# Editing a nanobody against a calcineurin-like phosphoesterase domain-containing protein

The site on this calcineurin-like phosphoesterase domain-containing protein posed a problem of mixed chemistry. Its helices displayed aromatic and methionine side chains beside acidic ones, with glutamine and arginine in neighboring loops. A binder had to cover nonpolar surface while compensating any polar groups it removed from water.

Target sequence: MEGKRVIWFLGDVHGRFDHVIRLVKLHRPEAVVFLGDLECSLPLDMILRPIFDITEIWFIHGNHDSGFPAYWHNLYGCGLAERSLHGRVVEIAGYRIAGLGGTFESQVWLPGSPDTGIQSYADYLDRLAIRPQHEDIVATKKQHALSAIYPDDYFTLAMERADILICHEAPSCHPHGYSEIDELAQAMGAKMVVHGHHHDSLDYRSEWPRLGFEAHGVAFRSIMAIDGSVIN

Starting nanobody: QWQLVESGGGLVQAGGSLRLSCTASGFTSPPQLMGWYRQTAGNEREWVAFIMRRGSTIYADSVKGRFTISRDNAKNTVYLQMNSLKPEDTAVYYCATVDLDTDDLLSWGQGTPVTVSS

The two are predicted to dock like this:
């Protein structure tokens, strides 16, 4: 019961928030953390206004949140923009929680691929400025690259301590995950990693001894409490 | 007890190269994150480059393209290959790692001085 009311991790909601609002009103958790792919058609602070006085709202972005300028603006241009955990460690309900939003992308940094030399969004913009391209193509590339994982954000986190790492990408225990997420959690001393993106909730318990942390995936529009239980 | 021991510093002319080494001992397993800081007289230490156990790297803008960090996990050793050295690179170079046993983020070596003459 107590763990169910502390912190909730919210899997890829893809524009649907009514289940979150209903369950928060019913159970009154101390905090909720979106794991990316919110796809906000309205400013997030307008969408979640009914629960402002019930719970602390936190998020990371996913790759779909930079798919359109409106989605990004509705997330980072609204009154909840300061509640992004991306590239930060914040104390939430007594836990140090780190966030790494977005996805590894070949135009920036894709593990196993040749080094691009890009370490930040500013570096990416400098790279785009080298070649003449149509302005609409450049604008689209700038937009999509907002949700890429940059080495600057990754290594800023790696030099901090956390109890829990939330990320959109999965650790290596997922068939499409990355050992770079493992290494980040291990460098931070995190004992739990919670991820979204893949819309599944595979059972990683046999992998936990090898990883050195509890890995959890939160399924499409699902809610997992910090104790590992699913909220219905 | 673990230790970080740097070596390879010295005097070099501008445009030259040096290779720094840092050997970690006393660890039960190789540190996950290792890297280099440097410090000039009268200034705070600044980070230079870091490397994860599996080889992911990051460089400070002032050294990117000129310095290369690498590691040999079998020897618990991290290297900094410094090419195209400038007088501005003159500093004491410190090996560093994240120390999960304390609240301090980093454990430090003794430092190895590097002087780049014009």

All structures and binding effects here were predicted rather than measured, and may be mistaken. Numbering ran sequentially along each chain, without an antibody scheme. Each step edited the parent sequence, meaning the best nanobody so far.

Step 1. Q32K/T57Y/Y59L/L105V spanned all three CDR loops. Binder Gln32 had contacted target Glu183, Gln186 and Ala187, while Thr57 grazed the surface, the Tyr59 backbone bonded to target Gln119, and Leu105 lay against target Met159. The variant was a much poorer predicted binder. It could not be placed reliably, leaving the cause unknown.

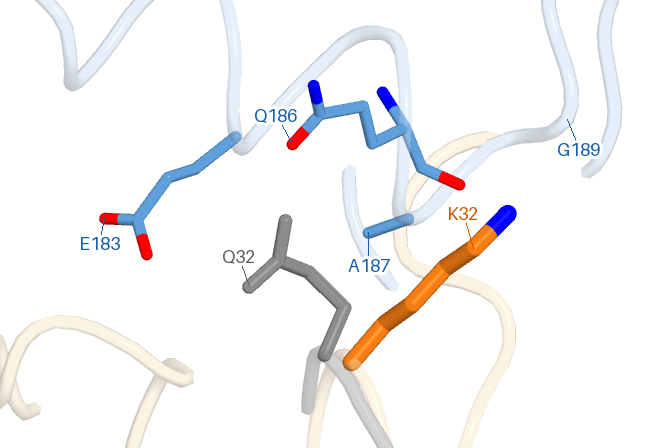
Q32K is overlaid on the parent's pose near target Glu183, Gln186, Ala187 and Gly189, with the old side chain gray, the new one orange and target residues blue. Only one of the repeated predictions is pictured each time, with dashes for its possible hydrogen bonds; some don't hold up in repeat predictions, and the text doesn't count them.

Step 2. I58G/D99N/D104E removed a CDR2 side chain resting on target Gln119, Pro151, Asp152 and Phe155, and changed two CDR3 aspartates near target Arg161. This gave a poorer predicted binder. Both new CDR3 residues made backbone hydrogen bonds to Arg161, but Gly58 scarcely reached the target, suggesting that lost packing was the cost.

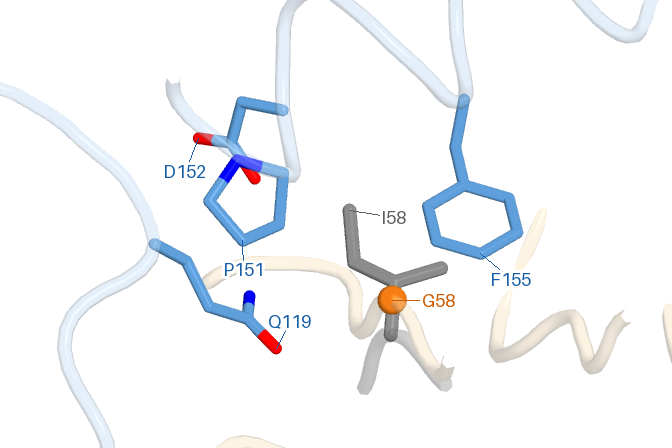
I58G is shown with target Gln119, Pro151, Asp152 and Phe155.

Step 3. Q32I/M52R/T102G replaced Gln32, the methionine lying against target Tyr154, Phe155 and Glu183, and a threonine whose backbone bonded to target Arg161. A far poorer predicted binder resulted, with no dependable placement. Burying a charge against aromatic rings may have been costly, although that edit was not isolated.

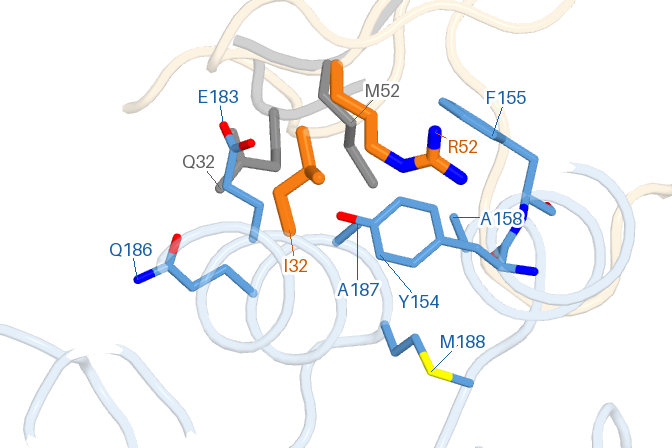
M52R/Q32I is overlaid on the parent's pose near target Tyr154, Phe155, Glu183 and Gln186.

Step 4. L100P/T102S altered CDR3, where Leu100 had leaned on target Arg161 and Gly189, and the Thr102 backbone had bonded to that arginine. The variant was a better predicted binder and became the parent sequence. Pro100 kept the Gly189 contact and gained a backbone hydrogen bond to Arg161, which Ser102 only brushed. Proline restricts backbone motion, so it may have steadied the loop.

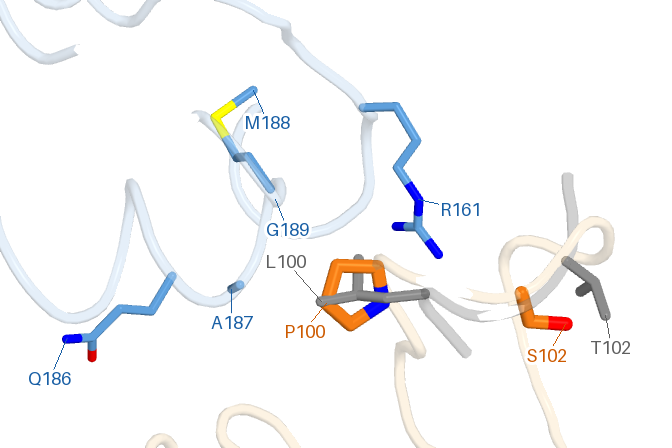
L100P/T102S is shown with target Arg161 and Gln186 through Gly189.

Step 5. Q32I/R54S/I58R/V98P changed Gln32 and Ile58, along with Arg54, which contacted target Ser179 and Glu183, and the lightly engaged Val98. It was a much poorer predicted binder. Arg58 formed a salt bridge with target Asp152 but gave up packing against Gln119 and Pro151, and binder Pro100 and Leu105 also lost contacts. The new charge pair apparently could not offset the combined losses.

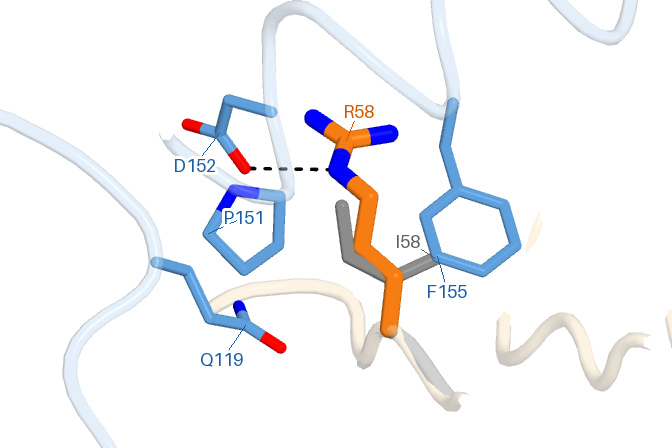
I58R is shown among target Gln119, Pro151, Asp152 and Phe155.

Step 6. I58L/D99N exchanged the isoleucine beside target Phe155 for its isomer and neutralized an aspartate grazing target Arg161. The result was a comparable predicted binder, so the parent sequence stayed. Leu58 covered the same target residues and Asn99 made no lasting contact, suggesting that either branched hydrocarbon suited position 58.

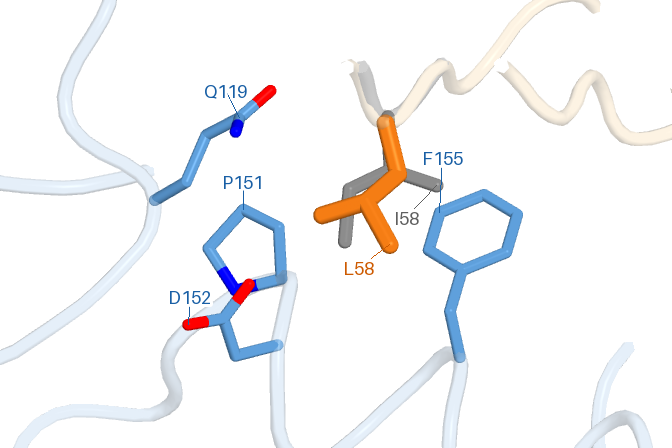
I58L is shown beside target Gln119, Pro151, Asp152 and Phe155.

Step 7. Q32R/Y59N/V98D/D99Y replaced Gln32 on the target's Glu183 helix, Tyr59 beside target Gln119, and two CDR3 residues in slight contact. This was a far poorer predicted binder. Arg32 retained only target Gln186, and binder Pro100 lost its contacts, although Asn59 kept the backbone bond. Reduced packing, and a charge at position 98 near nonpolar target residues, were plausible causes.

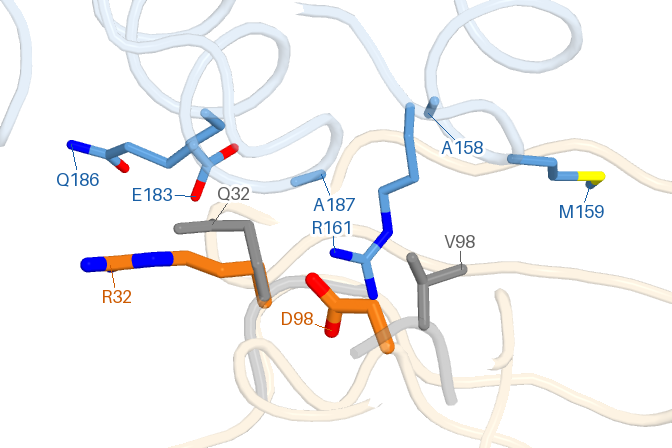
Q32R/V98D is shown with target Ala158, Met159, Arg161, Glu183, Gln186 and Ala187.

Step 8. Q32I/S56A/D104E changed Gln32, a serine skimming target Trp109, Phe155 and Glu180, and an aspartate just reaching target Arg161. A better predicted binder emerged, and all three edits entered the parent sequence. Ile32 kept glutamine's packing partners and Ala56 settled against Trp109 and Phe155, while Glu104 had no persistent contact and Pro100 left target Gly189. Less polar side chains at 32 and 56 were probably easier to bury.

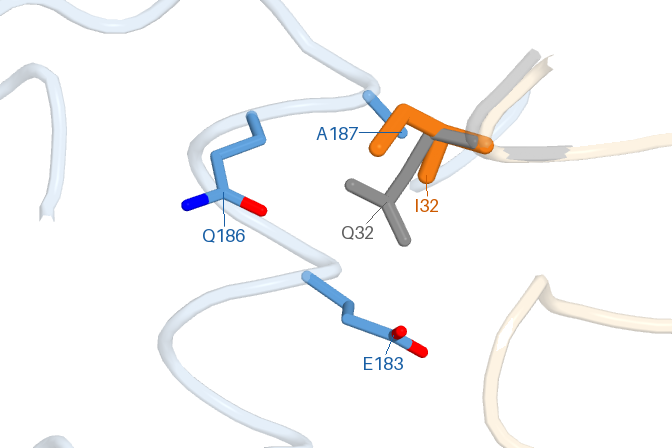
Q32I is shown against target Glu183, Gln186 and Ala187.

Step 9. F50I/M52R changed two CDR2 residues covering target Phe155, with Phe50 also reaching target Met159. The pair produced a much poorer predicted binder, for which no trustworthy complex was obtained. Removing a ring while adding a charge likely disrupted the nonpolar center of the interface.

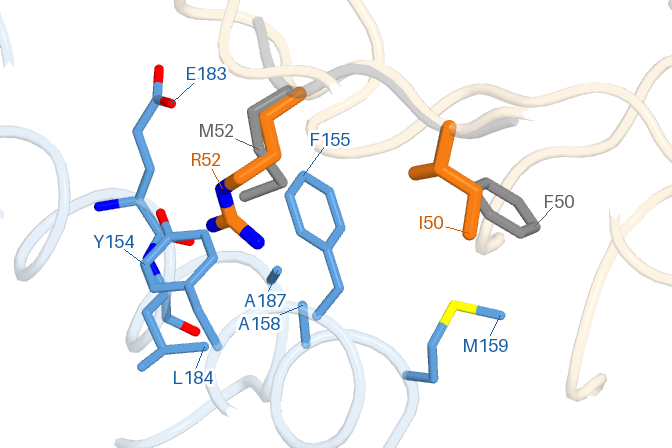
F50I/M52R is overlaid on the parent's pose near target Tyr154, Phe155, Met159 and Glu183.

Step 10. R53L/I58R/V98A/D103E replaced the well-packed Ile58 and three residues that only skimmed the target. The variant was a far poorer predicted binder. Arg58 again paired with target Asp152 at the expense of Gln119 and Pro151, while the other new residues made little or no contact. The repetition suggested that nonpolar fit mattered more here than charge pairing.

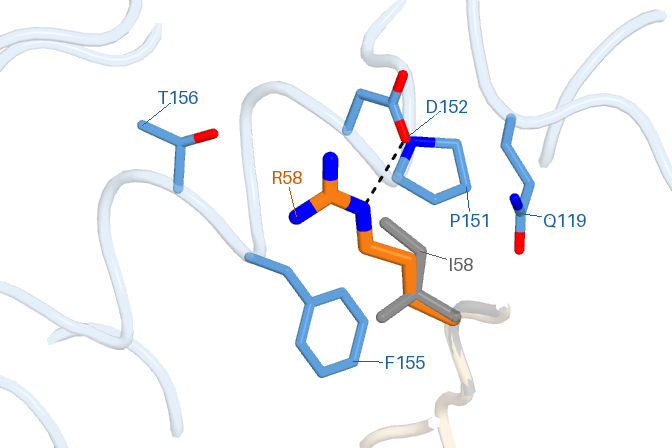
I58R is shown with target Gln119, Pro151, Asp152, Phe155 and Thr156.

Step 11. I32L/I51M/I58N/S102Y changed the packing residues Ile32 and Ile58, plus Ile51 and Ser102, which brushed target Phe155 and Arg161 respectively. It yielded a much poorer predicted binder. Asn58 hydrogen-bonded to target Gln119 and Asp152, Tyr102 gained a backbone bond to Arg161, and Leu32 lost target Glu183. Asparagine's bonds may not have repaid the cost of shedding water.

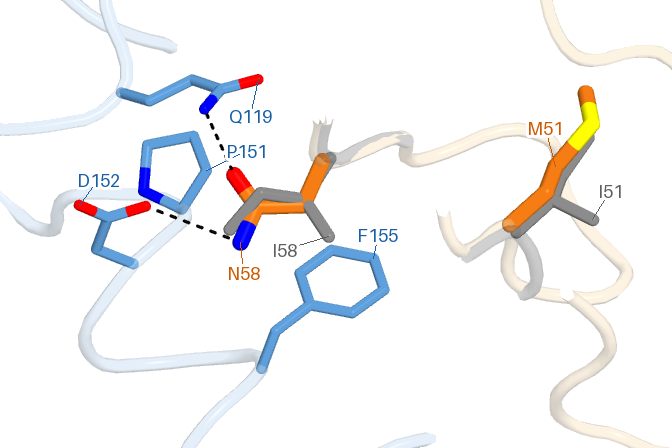
I58N/I51M is shown near target Gln119, Pro151, Asp152 and Phe155.

Step 12. M52W/R53Q/R54T rewrote the CDR2 stretch facing target Glu183, where Met52 also met target Tyr154 and Phe155 and Arg54 bonded to target Ser179. The outcome was a far poorer predicted binder with an uncertain position on the target. Tryptophan may have been too bulky for the space methionine filled.

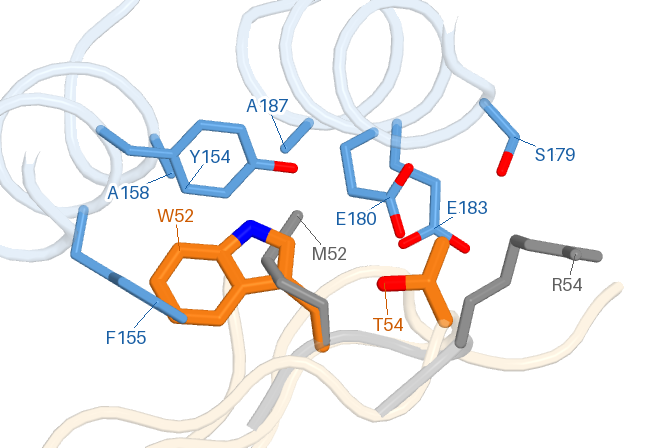
M52W/R54T is overlaid on the parent's pose near target Tyr154, Phe155, Ser179 and Glu183.

Step 13. M52H/R53H/V98Q replaced Met52 at the target's aromatic pair, Arg53 at the edge of target Glu183, and Val98 near target Ala158. This was a much poorer predicted binder. Both histidines hydrogen-bonded to Glu183, His52 also to target Tyr154, and Gln98 to the Ala158 backbone. Binder Arg54 gained salt bridges but lost its backbone bond, and Ile58 left target Pro151. The added polar contacts seemingly could not replace methionine's flexible, nonpolar fit.

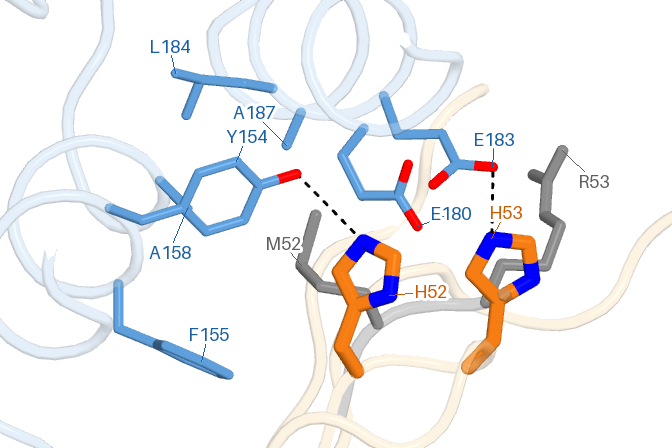
M52H/R53H is shown with target Tyr154, Phe155, Glu180 and Glu183.

Step 14. L33V/R53K/L105W shortened a leucine on target Phe155 and Ala158, swapped the peripheral Arg53, and enlarged a leucine on target Met159. It was about as good a predicted binder as the parent sequence, which was retained. Val33 shifted to Met159, Trp105 spanned target Met159 and Arg161, and binder Arg54 lost its hydrogen bond to target Ser179. Gains and losses may have canceled.

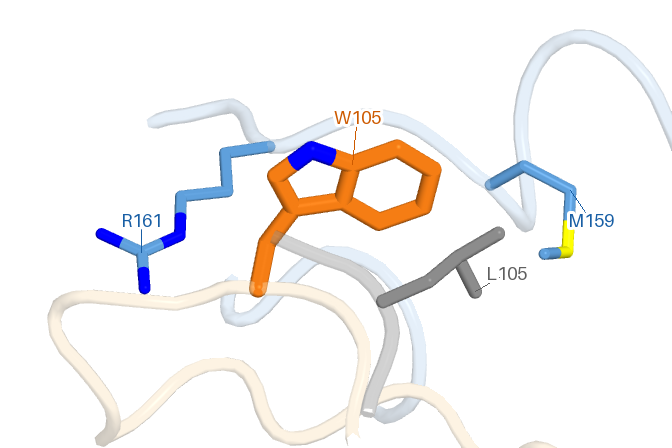
L105W is shown by target Met159 and Arg161, with the parent overlaid on the variant's pose.

Step 15. R54G/I58L/V98N/L106F changed Arg54 at target Ser179 and Glu183, Ile58 beside target Phe155, the loosely touching Val98, and Leu106, which lacked a stable contact. The variant was a better predicted binder and became the parent sequence. Gly54 preserved the backbone bond to Glu183, and Leu58 preserved the packing. Asn98 bonded to the backbones of target Ala158 and Ala187, Phe106 covered target Met159, and the binder's Glu104 backbone bonded to target Arg161. These CDR3 additions plausibly helped, though none was tested alone.

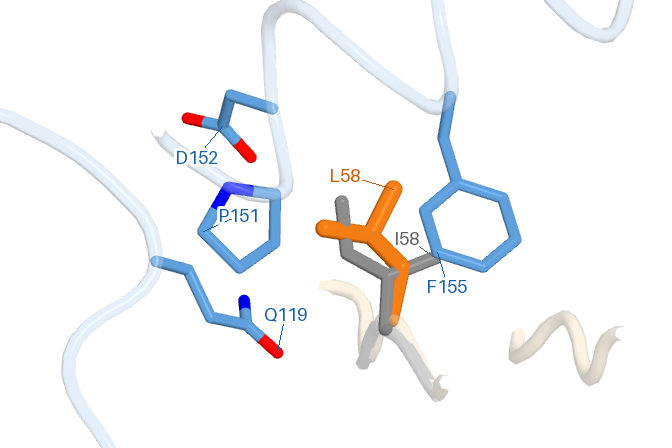
I58L is shown against target Gln119, Pro151, Asp152 and Phe155.

The best design came from step 15 and carried Q32I/R54G/S56A/I58L/V98N/L100P/T102S/D104E/L106F. It was a far better predicted binder than the starting nanobody, with a confidently modeled interface.

Final nanobody: QWQLVESGGGLVQAGGSLRLSCTASGFTSPPILMGWYRQTAGNEREWVAFIMRGGATLYADSVKGRFTISRDNAKNTVYLQMNSLKPEDTAVYYCATNDPDSDELFSWGQGTPVTVSS

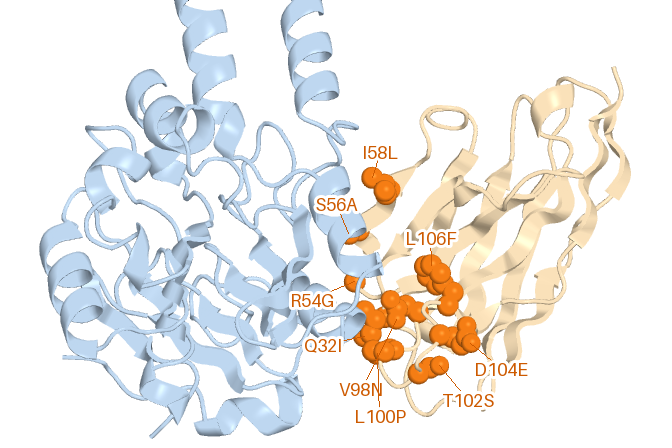
The whole final complex is shown with the target pale blue, the binder pale orange and side chains differing from the start as orange spheres.

The predictions favored nonpolar cover around target Phe155 and Met159, supplied by binder Leu33, Phe50, Met52, Ala56, Leu105 and Phe106, with isoleucine or leucine at 58. Ile32 suited the target helix bearing Glu183. The favored hydrogen bonds largely involved backbone: binder Gly54 and Tyr59 met target Glu183 and Gln119, Asn98 reached the target's main chain, and the CDR3 stretch around Pro100 engaged target Arg161. Framework Lys64 kept a salt bridge with target Asp123.

The predictions disfavored variants with arginine, histidine or tryptophan at binder position 52, glycine, arginine or asparagine at 58, or a positive charge at 32, although each came with other edits. Above all, they argued against trading close nonpolar packing for extra salt bridges or hydrogen bonds.